# Tuning a minibinder against an SMI1/KNR4 family protein

The starting design is a 94-residue minibinder that lays two helices against its target, an SMI1/KNR4 family protein.

Target: MKTIDEILKQEPVFLNDWKQDGKFKLIADFEDVYISKEEFEAAECPISNREYWIEKKNKMQNVLPKYDNKNILFASYGNENYEGDAWVLFEENGKLYEVNGGHCSCYGLEGQFDPEETNLEAIRFRLEKGNLGNDGYSGNEFAKELKEFLGL

Starting design: QPPSRGKKKEAPKEELKILVALDKKKLEEIENLMDNNDADFTEDKEEYERLKKMADDMEEELKKPDGTVSTDDFIELFLGVFKLRVRVIPKIYQ

Binder helix 1 meets target Tyr82, Glu83 and Tyr137. Helix 3 follows the target strand from Asn100 to Cys104, reaching Cys106 and Tyr107 at one end and Phe125, Lys129 and Asn131 at the other. The binder's N-terminal loop also touches target Cys106. All structures and outcomes here are computed predictions, not measurements.

## Candidate 1: Phe82His and Pro90Arg

In binder helix 3, Phe82 lies on target Asn100, Gly101 and Gly102, while Pro90 has no stable contact. Predicted affinity increases sharply, making this the current lead.

His82 stays on the glycines. Arg90 forms salt bridges with target Glu98 and Glu116 and hydrogen-bonds to the Glu117 backbone, despite nearby target Arg126. Charge pairing and removing a helix-straining proline may both help, though neither substitution is tested alone.

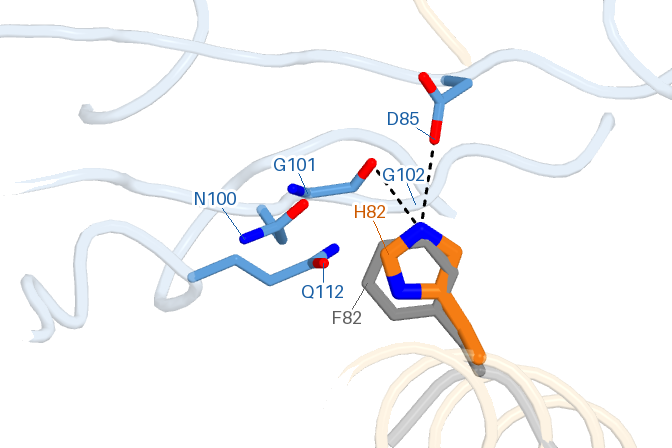
Phe82His, with the old side chain gray, the new one orange, and target Asp85, Asn100, Gly101 and Gly102 blue. The close-ups each come from a single predicted structure, whose polar contacts are dashed; the text goes by what most predictions agree on, which may be fewer bonds.

## Candidate 2: Lys9Glu and Tyr93His

Binder Lys9 shares a backbone hydrogen bond with target Cys106. Tyr93, in helix 3, rests against target Phe125, Arg126 and Lys129 and hydrogen-bonds to Asn131. The candidate scores far below the current lead.

Glu9 loses its hold, and His93 keeps only target Phe125 and Arg126. These losses probably outweigh a new hydrogen bond from binder Arg85 to target Asn131.

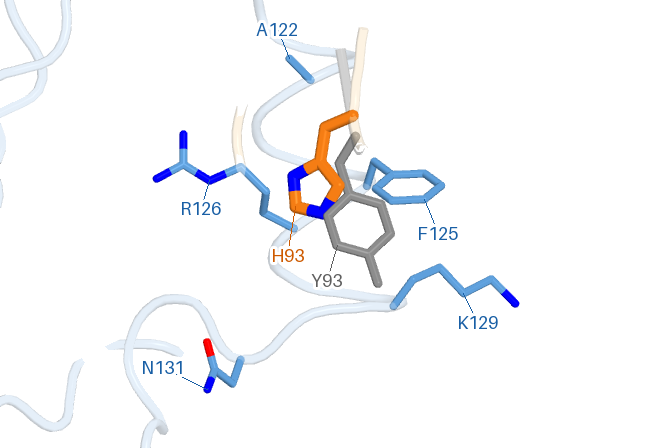
Tyr93His beside target Phe125, Arg126, Lys129 and Asn131.

## Candidate 3: Lys9Ala and Tyr93Leu

The same binder residues change: Lys9 beside target Cys106, and Tyr93 on the patch around target Phe125. This pair is predicted to bind much worse.

No reliable pose emerges. Leucine lacks tyrosine's ring and hydroxyl, which may matter, but Lys9Ala could also contribute.

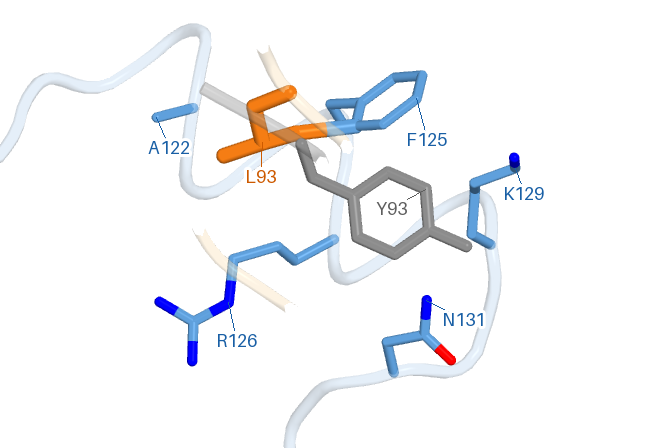
Tyr93Leu near target Phe125, Arg126, Lys129 and Asn131.

## Candidate 4: Glu15Asp and Val86Ala

Glu15, in helix 1, touches target Tyr82 and hydrogen-bonds to Ser105; Val86, in helix 3, covers target Asn100. Predicted affinity decreases steeply.

The binder cannot be placed with confidence. Both side chains become shorter and may fail to reach their partners.

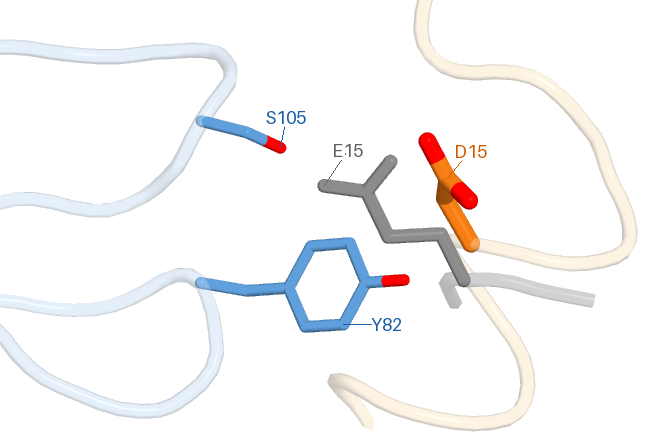
Glu15Asp with target Tyr82 and Ser105.

## Candidate 5: Ser4Ala and Glu29Phe

Binder Ser4 has no lasting contact, while Glu29 in helix 1 hydrogen-bonds to target Tyr137. The substitutions are predicted to destabilize the complex.

Ala4 grazes target Tyr34, Phe29 only brushes target Asn131 and Tyr137, and binder Leu19 leaves target Tyr82. Trading a hydrogen bond for glancing contact is a plausible cost.

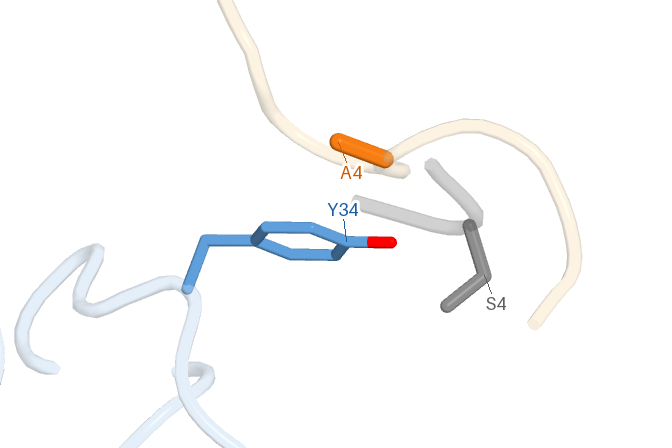
Ser4Ala near target Tyr34, with the old binder overlaid on the new pose.

## Candidate 6: Ala11Leu and Leu22His

Ala11, in the binder's loop, skims target Ser105 and Cys106; Leu22, in helix 1, leans on target Glu83. The result scores below the current lead.

Leu11 now sits against target Cys106 and His22 hydrogen-bonds to target Glu83. However, binder Leu19 leaves Glu83, and Tyr93 swaps target Asn131 for Gly130 and the Lys129 backbone. These mixed changes do not clearly explain the decline.

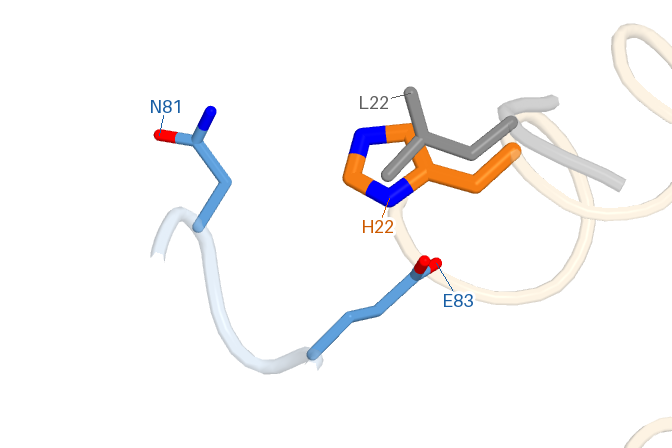
Leu22His beside target Asn81 and Glu83.

## Candidate 7: Arg5Pro and Thr71Val

Binder Arg5 forms a salt bridge with target Asp29, and Thr71 in helix 3 lightly touches target Cys106. Predicted affinity decreases greatly.

The pose is too uncertain to read. Proline removes a charge and constrains the loop, while valine removes a hydroxyl; either could be responsible.

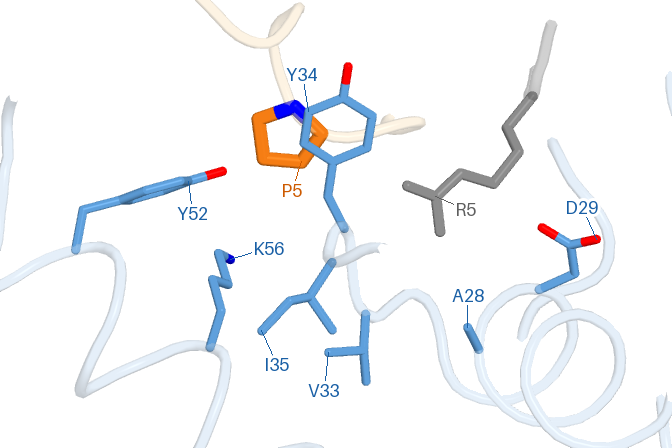
Arg5Pro near target Asp29 and Tyr34, with the variant overlaid on the earlier pose.

## Candidate 8: Ile75Val and Ile89Glu

Along helix 3, Ile75 contacts target Tyr107 and Ile89 contacts target Arg126. This candidate is predicted to bind worse.

Val75 retains its partner, but Glu89 forms no salt bridge with Arg126 and merely grazes target Asn131, which binder Tyr93 releases. Nonpolar packing may suit position 89 better than charge.

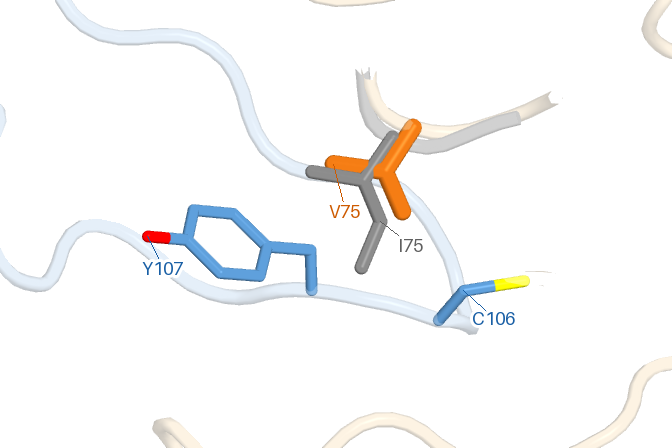
Ile75Val with target Cys106 and Tyr107.

## Candidate 9: Ile75Val and Val86Leu

Binder Ile75, on target Tyr107, is shortened again, while Val86, on target Asn100, grows. The pair scores far below the current lead.

Both keep their partners, but binder Ile89 loses target Arg126. Since candidate 8 shares Ile75Val, the larger drop points toward Leu86, whose bulk may disturb how the helix sits.

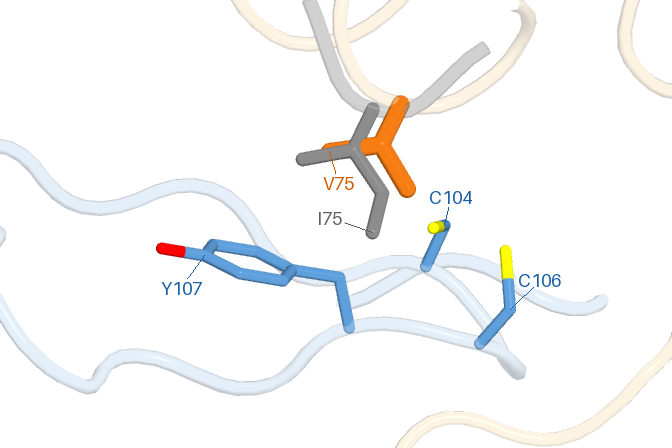
Ile75Val beside target Cys104, Cys106 and Tyr107.

## Candidate 10: Pro2Arg and Ser4Arg

Neither Pro2 nor Ser4 in the binder's loop touches the target consistently. Predicted affinity increases, and both substitutions join the current lead.

The Arg2 backbone hydrogen-bonds to target Tyr34, while Arg4 finds no regular partner. General attraction to the acidic target may contribute.

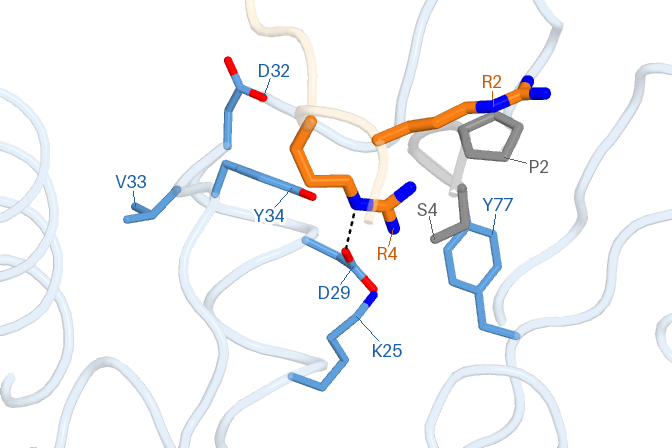
Pro2Arg and Ser4Arg near target Asp29, Asp32 and Tyr34, with the old binder overlaid on the new pose.

## Candidate 11: Arg5His and Lys8Ile

In the current lead's loop, Arg5 brushes target Asp32 and Lys8 rests on target Tyr107. Replacing them is predicted to destabilize the complex.

His5 lies against target Asp29 and Tyr34, while Ile8 scarcely reaches target Cys106. Losing positive charge or the Tyr107 contact could explain the result.

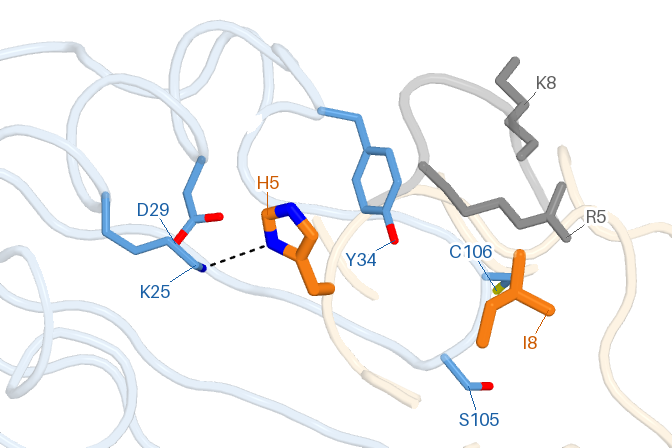
Arg5His and Lys8Ile near target Asp29, Tyr34 and Cys106, with the old binder overlaid on the new pose.

## Candidate 12: Ala11Pro and Leu22Asn

Binder Ala11 still skims target Ser105 and Cys106, and Leu22 touches target Glu83. This candidate is predicted to bind better and becomes the current lead.

Pro11 and binder Phe74 settle on target Cys106. Asn22 hydrogen-bonds to target Glu83 and touches Tyr137, while binder His82 gains a hydrogen bond to target Asp85. Some loop contacts disappear, including Lys9's backbone bond, which is evidently dispensable here. Candidate 6 makes similar contacts at positions 11 and 22, so proline's rigidity or asparagine's compactness may be the difference.

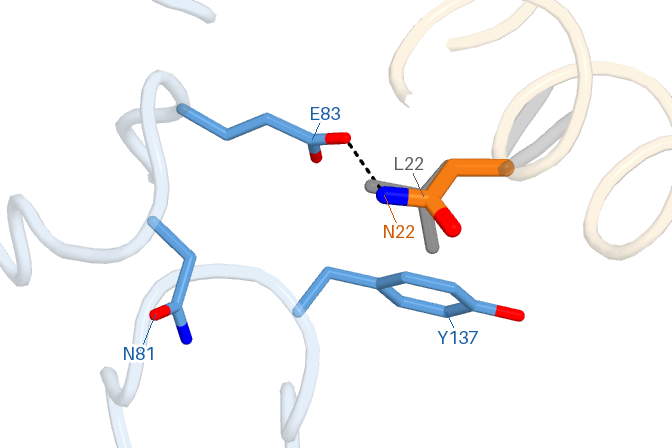
Leu22Asn among target Asn81, Glu83 and Tyr137.

## Candidate 13: Leu79Ser and Arg90Met

In helix 3, Leu79 lies against target Tyr107, and Arg90 pairs with target Glu98 and Glu116. Predicted affinity decreases sharply.

Ser79 hardly reaches Tyr107, Met90 touches Glu98 without a salt bridge, and binder His82 loses target Asp85. Lost packing and lost charge pairing are both likely costs.

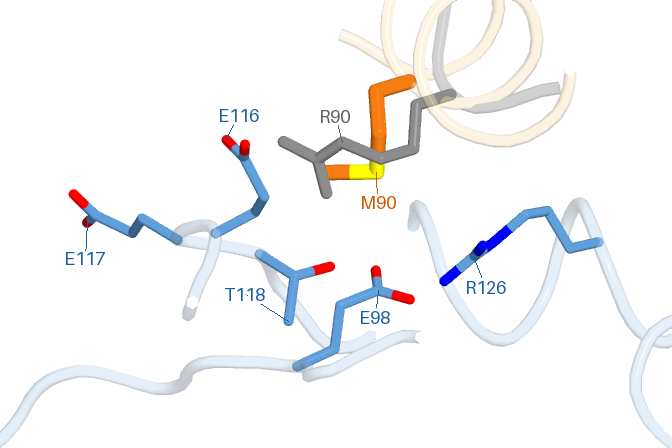
Arg90Met beside target Glu98, Glu116, Glu117 and Arg126.

## Candidate 14: Glu29Phe and Phe78Ile

Binder Glu29 hydrogen-bonds to target Tyr137, while Phe78 in helix 3 spans target Glu83, Gly102, His103 and Cys104. The candidate scores far below the current lead.

Phe29 loses the hydrogen bond, and Ile78 reaches only Cys104. A flat ring probably covers this strand better than a branched chain, although Glu29Phe may share the blame.

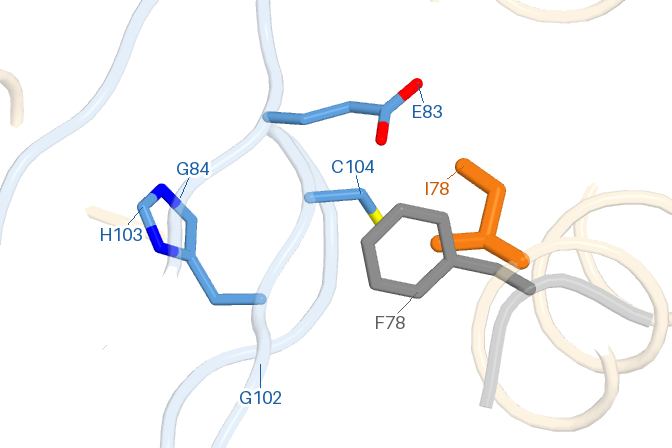
Phe78Ile against target Glu83, Gly102, His103 and Cys104.

## Candidate 15: Asn22Leu and Val86Asn

Binder Asn22 engages target Glu83 and Tyr137, and Val86 sits on target Asn100. The pair is predicted to bind worse.

Leu22 touches Glu83 without hydrogen bonding, and binder Asp23 now lies near that like-charged residue. Asn86 keeps its partner. The lost bond, charge repulsion or added polarity at position 86 could each contribute.

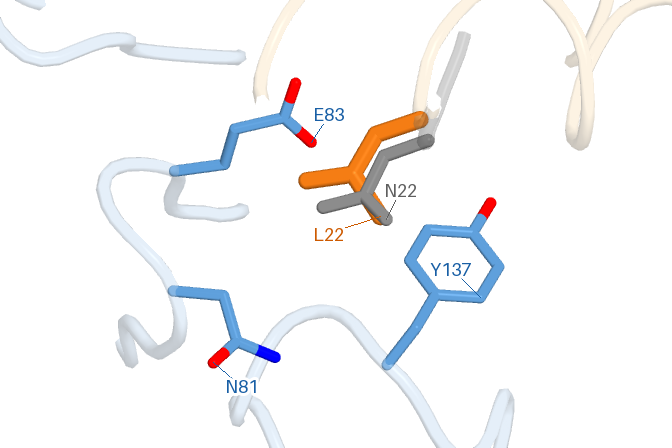
Asn22Leu with target Asn81, Glu83 and Tyr137.

## Candidate 16: Leu19Met and Val86Ser

Leu19, in helix 1, contacts target Tyr82 and Glu83, and binder Val86 contacts target Asn100. The substitutions are predicted to destabilize the complex severely.

Both replacements keep their partners, so contacts explain little, though binder Asp23 again nears target Glu83. Every candidate replacing Val86 loses ground, suggesting that valine's shape matters, but each carries another substitution.

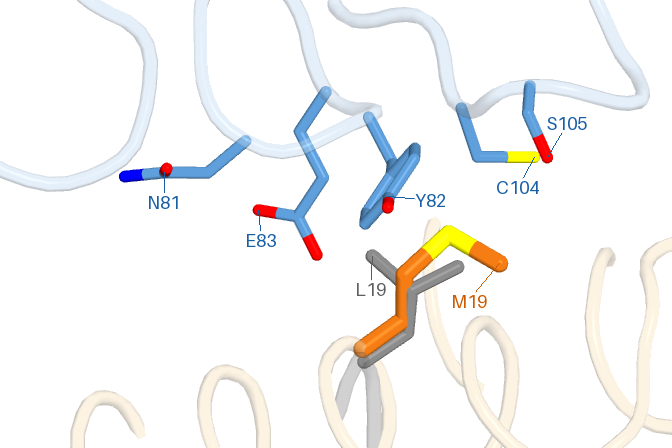
Leu19Met beside target Tyr82 and Glu83.

## The resulting design and what the target wants

Candidate 12 is the best overall, carrying Pro2Arg, Ser4Arg, Ala11Pro, Leu22Asn, Phe82His and Pro90Arg. It is predicted to bind far better than the starting design, with a confidently modelled interface.

Final design: QRPRRGKKKEPPKEELKILVANDKKKLEEIENLMDNNDADFTEDKEEYERLKKMADDMEEELKKPDGTVSTDDFIELFLGVHKLRVRVIRKIYQ

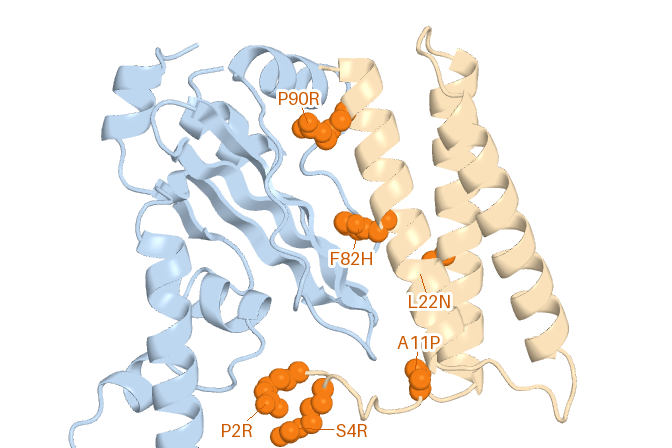
The final complex, with the target pale blue, the binder pale orange and the substituted side chains as orange spheres.

Along binder helix 3, the predictions favor nonpolar side chains at 74, 75 and 79 around target Cys106 and Tyr107, an aromatic ring at 78, and histidine at 82 over the target's glycines. Farther along, they favor valine at 86, isoleucine at 89, arginine at 90 facing target Glu98 and Glu116, and tyrosine at 93.

In helix 1, they favor leucine at 19 amid polar partners: Glu15 for target Ser105, Asn22 and Lys26 for target Glu83, and Glu29 for target Tyr137. The loop fares best positively charged, with proline at 11.

The predictions disfavor trimming the packing side chains of helix 3, replacing Val86, or removing positive charge from the loop or position 90. Because substitutions come in pairs, each single-position preference remains an inference.